# Redesigning a Minibinder for a DUF1491 Family Protein, One Change at a Time

The target is a DUF1491 family protein from *Aristophania vespae*.

Target sequence: MAYGLKAGLWVRATLRRFNQNGDSALIVKKGDENAGVIFILLTDQQQRSAILQETGHVWRRHNFEADSAHAYAEKIDSFFKKQIRFDPDLWIIEISVKNIDHPLETLLDTRKLAE

Starting binder, 64 residues: MSEEEEEEEEETLEEFEASLEMMSKKNRKKLYERFKKNGRPPNYWPPKTTERFLQIILESLKKQ

Predicted starting complex, target first:
Amino acid sequence: MAYGLKAGLWVRATLRRFNQNGDSALIVKKGDENAGVIFILLTDQQQRSAILQETGHVWRRHNFEADSAHAYAEKIDSFFKKQIRFDPDLWIIEISVKNIDHPLETLLDTRKLAE
Amino acid sequence: MSEEEEEEEEETLEEFEASLEMMSKKNRKKLYERFKKNGRPPNYWPPKTTERFLQIILESLKKQ
Repeated sequence: MAYGLKAGLWVRATLRRFNQNGDSALIVKKGDENAGVIFILLTDQQQRSAILQETGHVWRRHNFEADSAHAYAEKIDSFFKKQIRFDPDLWIIEISVKNIDHPLETLLDTRKLAE
Repeated sequence: MSEEEEEEEEETLEEFEASLEMMSKKNRKKLYERFKKNGRPPNYWPPKTTERFLQIILESLKKQ
């Protein structure tokens, strides 16, 4: 069917793009180099967090409601712990942004070719 | 089995270090302040990754 970039290539190119643009981006967990599903943790200056999940042709956004940075951290820890248990081949990258309300996923490519 | 787990941890650590080197010192400090504000490092970070991050940050602050 359609072919896309290897997971590792996509991740490294994306990190380079964001860091060159002055945003902080880093790899927290390496996954399968070819086909590992990519998760992106977004954290903003108000210490709020959201998670973008690769789902084929789109990025699914997971929003969290929390009253403190600690509460966000607990929800994020629980989310990834569960995901890694089900799929140890996933990638986690973290990107610090100014505001998670900006829909960053509209600016991201997916690894699968557009039909 | 155990060797595969160690290899995966080392590969993650290599990728983490390379990505951290791409970050500015300002952004590395912001990440450290996030850890301090949360009261602990994230549980989903492997322990070796967390230790390495703290080492890098402390070393960077000493050179200031």

Every structure and every binding outcome described here was computed from models, and none has been measured in a laboratory.

1. The first variant, E11Y, is predicted to impair binding compared with the starting design. Residue 11 lies in the binder's first helix, where Glu11 rested against the target's Lys30 and formed a salt bridge with it. The model did not settle Tyr11 into a dependable position, so its new contacts can't be read. The likeliest reason for the loss is that tyrosine has no negative charge to offer the lysine. The starting design remained the running best.

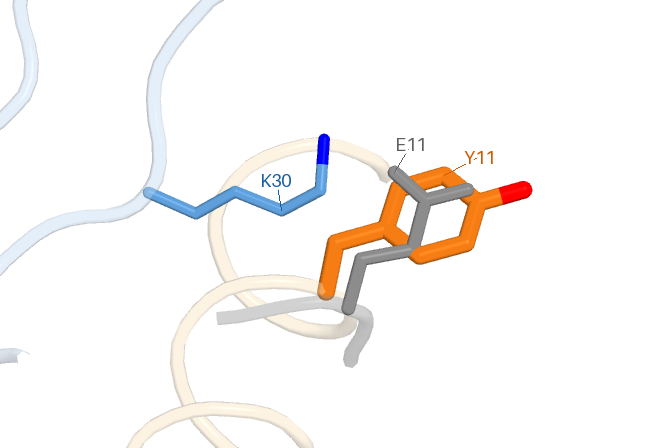
Close-up of E11Y near the target's Lys30, with the old side chain in gray, the new one in orange and the target's residues in blue. Dashes in these pictures mark polar contacts in a single prediction; the discussion ignores those that don't recur across predictions.

2. E8Q, near the start of the same helix, is predicted to improve binding, and it became the running best. Glu8 had sat close to the target's Asp89, two negative charges facing each other. Gln8 is neutral, and its side chain is modelled hydrogen bonding to the backbone of the target's Lys30 and Pro88. Relief from that repulsion, together with the new hydrogen bonds, probably explains the gain. Elsewhere, the binder's Met23 lost its packing on Leu26.

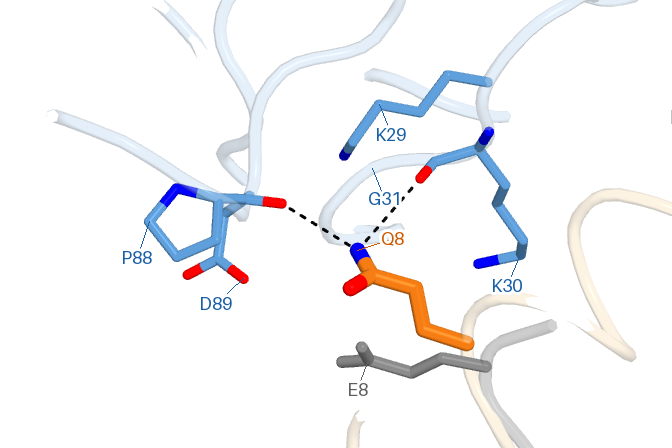
Close-up of E8Q with the target's Lys29, Lys30, Gly31, Pro88 and Asp89.

3. The next variant, E11Y/E15Q, changed two residues of the first helix and is expected to hurt binding relative to the E8Q design. Tyr11 still lay against the target's Lys30 but without the salt bridge. Glu15 had paired with Arg12 and packed on Ile27 and Lys30, although it also sat near the like-charged Glu33; Gln15 kept only the contact with Ile27. Losing negative charge beside a basic stretch of the target may be the cause, but the pair can't say which change mattered more. The running best was unchanged.

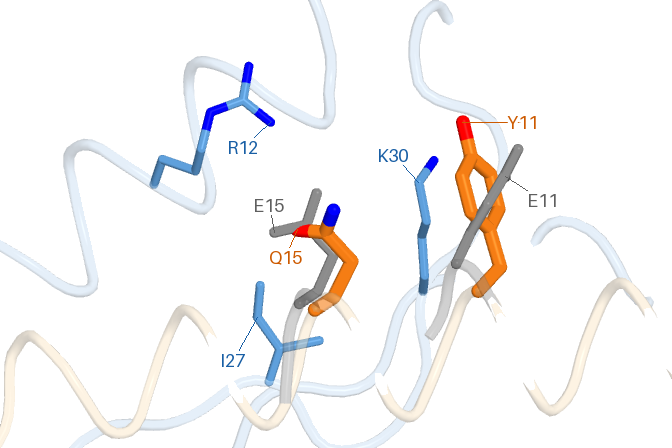
Close-up of E11Y/E15Q with the target's Arg12, Ile27 and Lys30.

4. M23Y altered the loop after the first helix, and the result was a large predicted loss. Met23 had packed on the target's Ser24. Tyr23 had no reliable modelled position, so there are no contacts to compare. One possibility is that a rigid aromatic ring is harder to fit here than a slim, flexible methionine. The change was dropped.

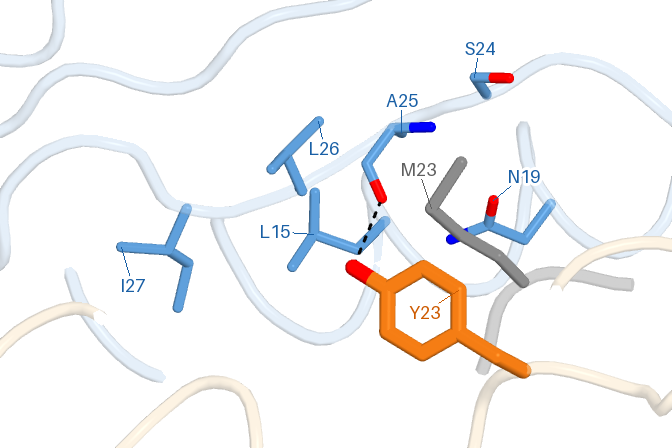
Close-up of M23Y with the target's Leu15, Asn19, Ser24, Ala25, Leu26 and Ile27.

5. L31M, in the binder's second helix, is predicted to impair binding. Leu31 had only grazed the target's Leu26, whereas Met31 packed against it properly, and Met23 regained its own contact with Leu26. Against that, Glu11 lost its packing and salt bridge with Lys30, and the backbone of Asn43 lost its hydrogen bond to Asp77. Those distant losses may outweigh the better local fit. The E8Q design stayed in front.

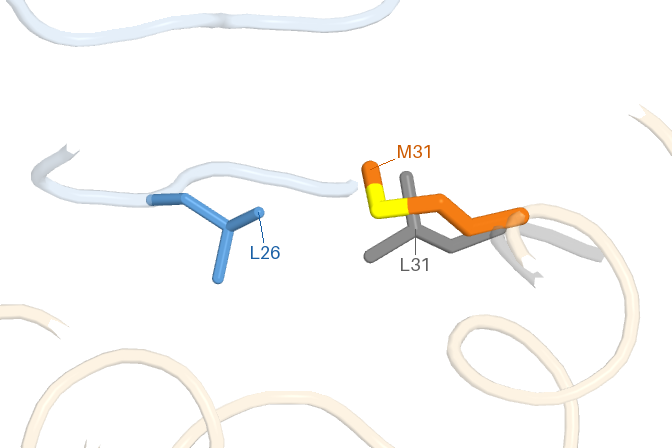
Close-up of L31M with the target's Leu26.

6. S19M, on the first helix, is also expected to hurt. Ser19 was small enough to lie against Leu26 and Ile27 while its side chain hydrogen bonded to the backbone of Ile27. Met19 kept both packing contacts and added Leu15, but a methionine side chain can't replace that hydrogen bond. Its loss is a plausible reason for the result, since the greasy contact actually grew. Ser19 was retained.

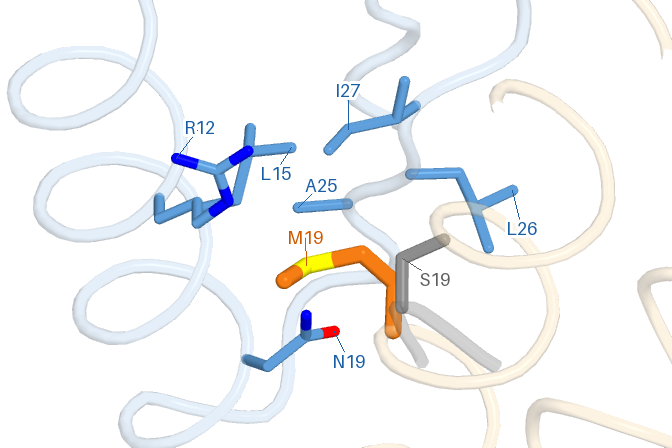
Close-up of S19M with the target's Arg12, Leu15, Asn19, Ala25, Leu26 and Ile27.

7. T12P brought a large predicted loss. Thr12, in the middle of the first helix, packed on the target's Lys29 and hydrogen bonded through its side chain to the backbone of Lys30. Pro12 touched Lys30 but could not make that bond, and the neighboring contacts of Gln8 and Glu11 with Lys30 vanished too. Proline commonly disrupts helices, which would fit damage spreading beyond its own position. The running best kept its threonine.

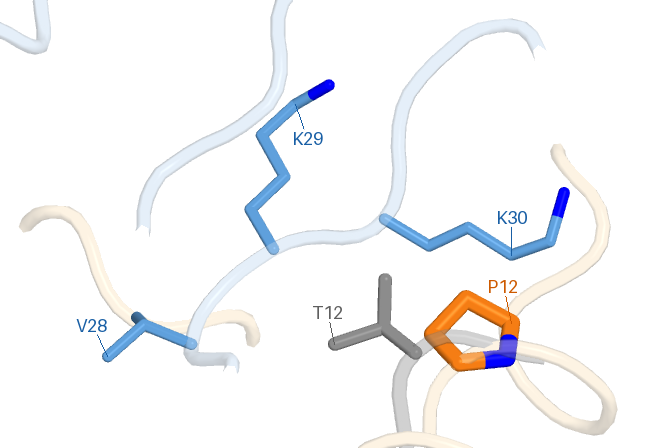
Close-up of T12P with the target's Val28, Lys29 and Lys30.

8. F16A, one helical turn further on, is predicted to leave binding about the same. Phe16 had packed on the target's Leu26; the much smaller Ala16 scarcely reached Ile27. Met23 moved onto Leu26 in this model, which may have covered for the missing ring, though contacts from Glu11, Ser19 and Leu20 were lost. With no clear advantage, the change was not carried forward.

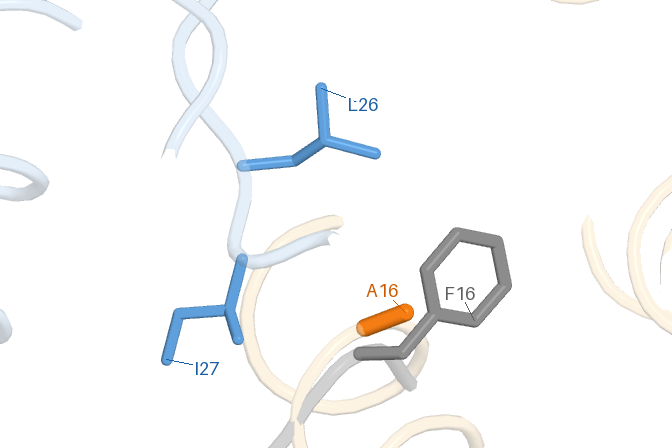
Close-up of F16A with the target's Leu26 and Ile27.

9. E15M made little predicted difference. Glu15 had a salt bridge with the target's Arg12 and packing on Ile27 and Lys30, offset by its closeness to Glu33. Met15 gave up the charge pairing, escaped the unfavorable neighbor, and packed on Arg12, Ile27, Lys30 and Trp91. Exchanging charge for greasy contact looks like an even trade here. Glu15 stayed in the running best.

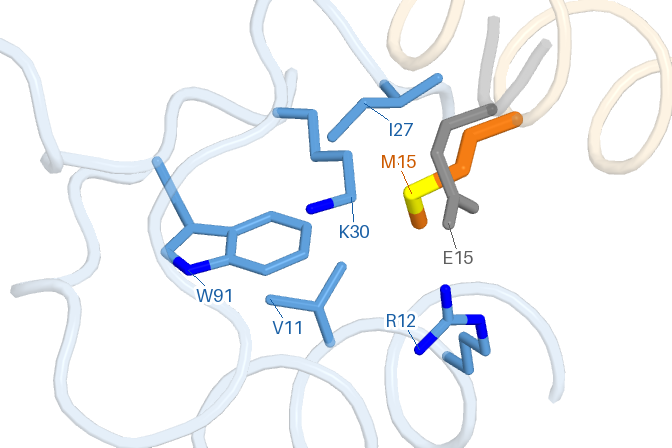
Close-up of E15M with the target's Val11, Arg12, Ile27, Lys30 and Trp91.

10. K37N, in the second helix, is expected to be neutral. In the running best, Lys37 had no lasting contact with the target, and neither did Asn37. A swap between two polar side chains that both stay clear of the partner would be expected to matter little. The lysine was kept.

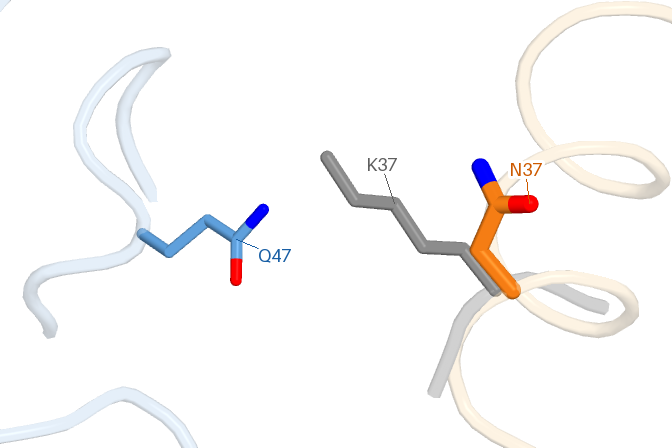
Close-up of K37N with the target's Gln47.

11. E15I/Y44F paired a first-helix change with one in the loop following the second helix, and binding is predicted to stay about level. Ile15 packed on the target's Arg12, Ile27, Lys30 and Trp91 in place of the glutamate's salt bridge. Tyr44 had packed on Val28, Ile76, Asp77, Phe80 and Ile92 and hydrogen bonded to Glu94. Phe44 lost that hydrogen bond but kept an aromatic ring on Val28 and Ile92, and also reached Lys29, Lys81 and Ile84. Preserved greasy contact may have balanced the lost polar ones, though the two effects can't be separated. Neither change was adopted.

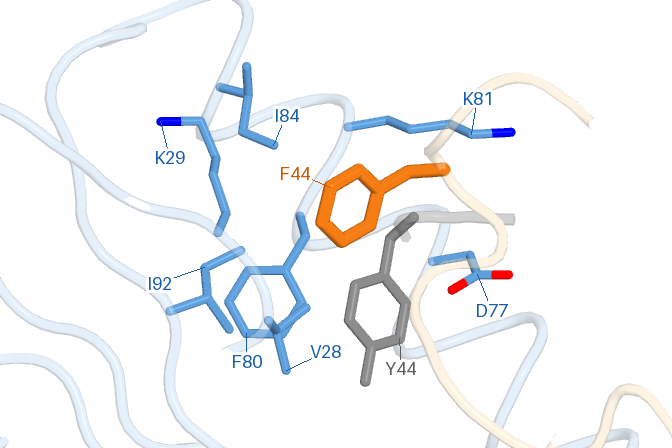
Close-up of Y44F, from the E15I/Y44F variant, with the target's Val28, Lys29, Asp77, Phe80, Lys81, Ile84 and Ile92.

12. T12A/F16M is predicted to impair binding. Ala12 made only slight contact with the target's Lys30 and lost the threonine's hydrogen bond to that residue's backbone. Met16 packed on Ile27 where Phe16 had packed on Leu26. Gln8 and Glu11 also lost polar contacts with Lys30. The missing hydrogen bond at position 12 is a reasonable suspect, but the paired changes leave its share unproven. The running best still carried Thr12 and Phe16.

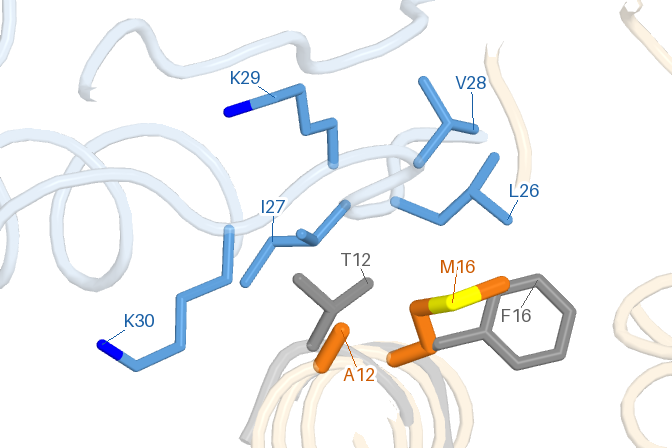
Close-up of T12A/F16M with the target's Leu26, Ile27, Val28, Lys29 and Lys30.

13. E11I led to a large predicted loss. Ile11 still packed on the target's Lys30, just as Glu11 had, but the salt bridge was gone. Because contact survived while the charge pairing did not, the missing negative charge is the likely culprit. Glu11 was kept.

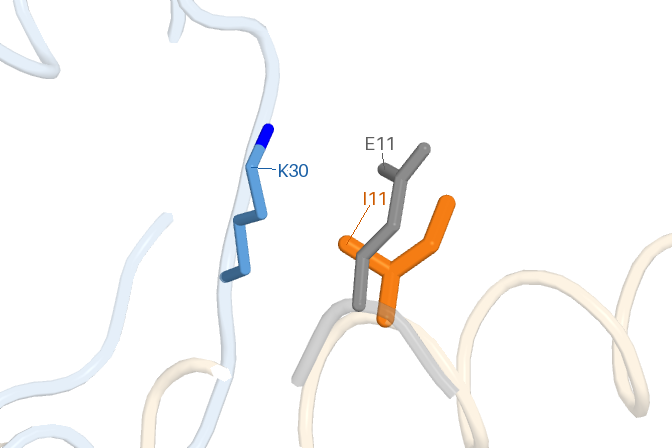
Close-up of E11I with the target's Lys30.

14. L31F is predicted to improve binding, and it joined E8Q in the running best. Leu31 had barely met the target's Leu26, while Phe31 packed firmly on it, and Met23 turned from Ser24 to Leu26 as well. Ser19 and Leu20 lost some packing in exchange. The larger aromatic side chain probably fills the space beside Leu26 better.

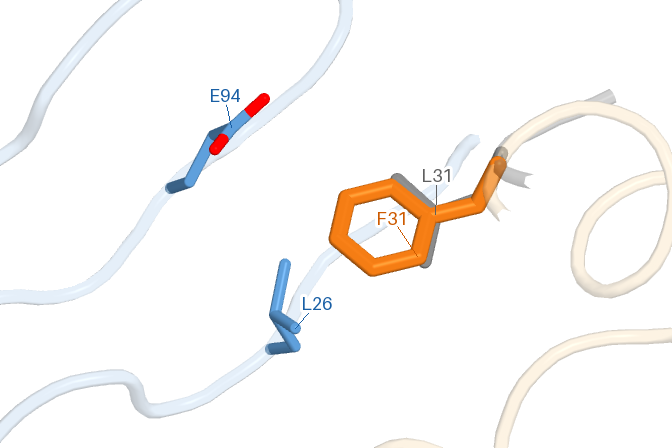
Close-up of L31F with the target's Leu26 and Glu94.

15. Y44H is expected to hurt binding badly. Tyr44 had packed on the target's Val28, Ile76, Asp77, Phe80 and Ile92. His44 held on to Ile76, Asp77 and Phe80 and hydrogen bonded to Glu94, but lost Val28 and Ile92. A smaller, more polar ring is probably a poorer match for this greasy surface. The tyrosine remained.

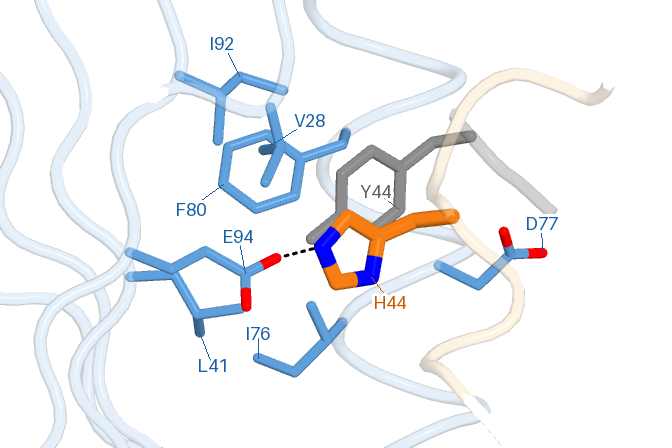
Close-up of Y44H with the target's Val28, Leu41, Ile76, Asp77, Phe80, Ile92 and Glu94.

16. K48L, at the binder's third helix, is predicted to impair binding. Neither Lys48 nor Leu48 made a steady contact with the target, and the only noted shift was extra packing by Ser19 on Ile27. The contacts therefore don't explain the loss. Lys48 was retained.

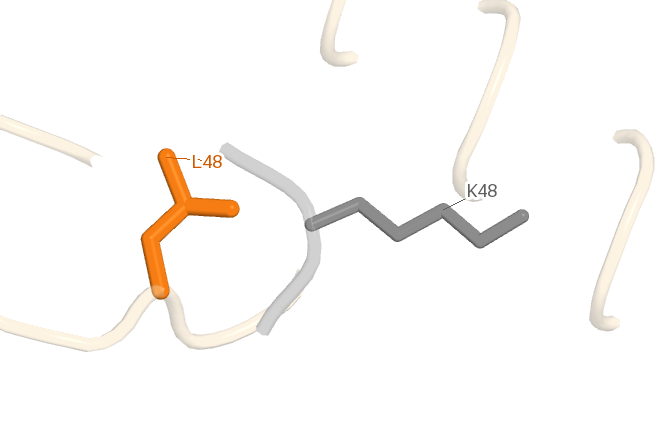
Close-up of K48L, with the old binder laid onto the new pose and no target residue close enough to be drawn.

17. F31Y/N43F is predicted to improve binding, and both changes were carried forward. Tyr31 kept the packing on the target's Leu26 and added packing and a hydrogen bond to Glu94. In the loop, Asn43 had packed on Asp77 and hydrogen bonded to it through its backbone; Phe43 gave up that bond but packed on Ile76, Asp77, Phe80 and Ile92. Glu11 lost its contacts with Lys30 in this model, yet the overall prediction still rose. Added aromatic contact may account for the gain, with the split between the two changes unknown.

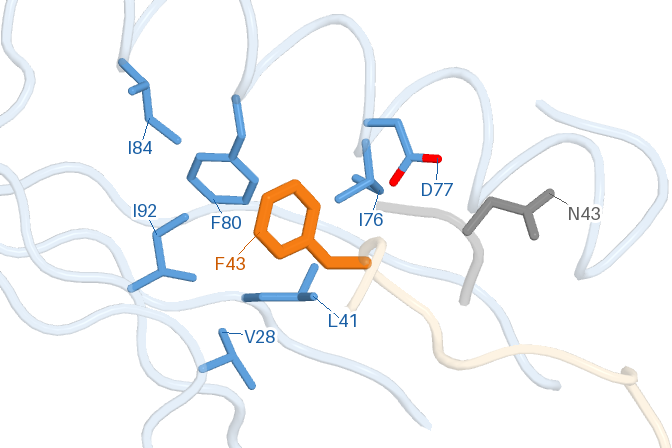
Close-up of N43F, from the F31Y/N43F variant, with the old binder laid onto the new pose and the target's Val28, Leu41, Ile76, Asp77, Phe80, Ile84 and Ile92.

18. T12D/M22L caused a large predicted loss. Asp12 kept the threonine's packing on the target's Lys29 and its hydrogen bond to the backbone of Lys30, so its own contacts offer no explanation. Leu22 only brushed Leu15, which Met22 had packed against. Farther away, Asn27 lost its hydrogen bond to the backbone of Gly22, and Arg40 lost its salt bridge with Asp77. Those losses may contribute, but neither change can be blamed alone.

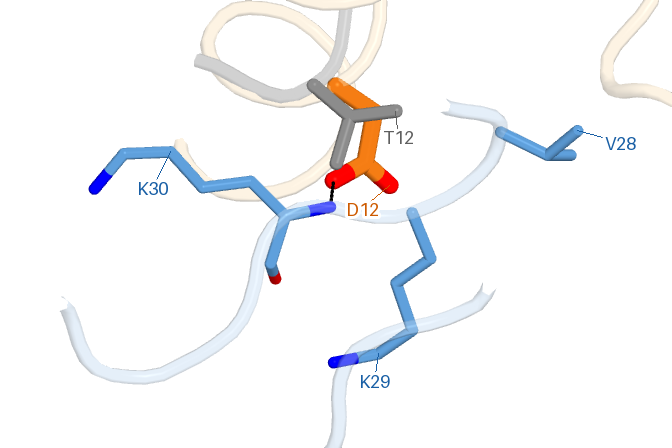
Close-up of T12D, from the T12D/M22L variant, with the target's Val28, Lys29 and Lys30.

The overall best is therefore the design carrying E8Q, L31Y and N43F relative to the start, with a large predicted gain in binding over it.

Final binder: MSEEEEEQEEETLEEFEASLEMMSKKNRKKYYERFKKNGRPPFYWPPKTTERFLQIILESLKKQ

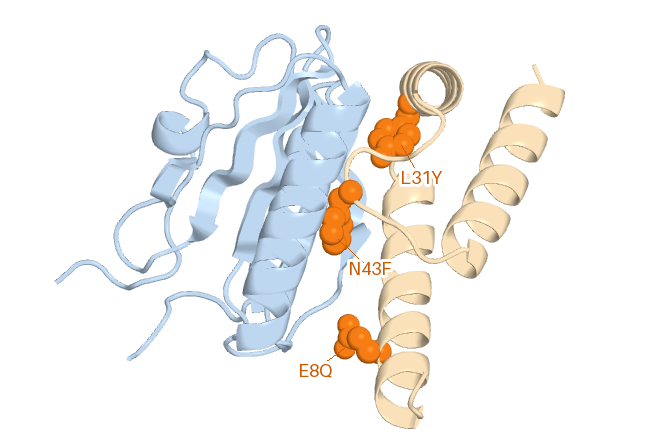
The whole final complex, with the target in pale blue, the binder in pale orange and the side chains that differ from the start as orange spheres.

What does this target want from a binder? Along the first helix, the predictions favor a neutral, hydrogen-bonding glutamine at position 8, away from a clash with Asp89, and a glutamate at 11 near Lys30, although the final gain came even as that salt bridge disappeared from the model. Position 12 favors threonine: proline did badly alone, while alanine and aspartate failed only in company. Small, polar Ser19 suits the strand at Leu26 and Ile27. Positions 15 and 16 look more forgiving, since Met15 and Ala16 were each roughly neutral.

Beyond that helix, the predictions favor methionine over tyrosine at 23 and an aromatic residue at 31 beside Leu26, where tyrosine can also reach Glu94. Aromatic side chains at 43 and 44 suit the greasy patch around Ile76, Phe80 and Ile92, though the benefit of Phe43 was never tested apart from Tyr31. The predictions advise against histidine at 44, a lost negative charge at 11, and the assumption that residues without contacts are free to change, as Lys48 shows.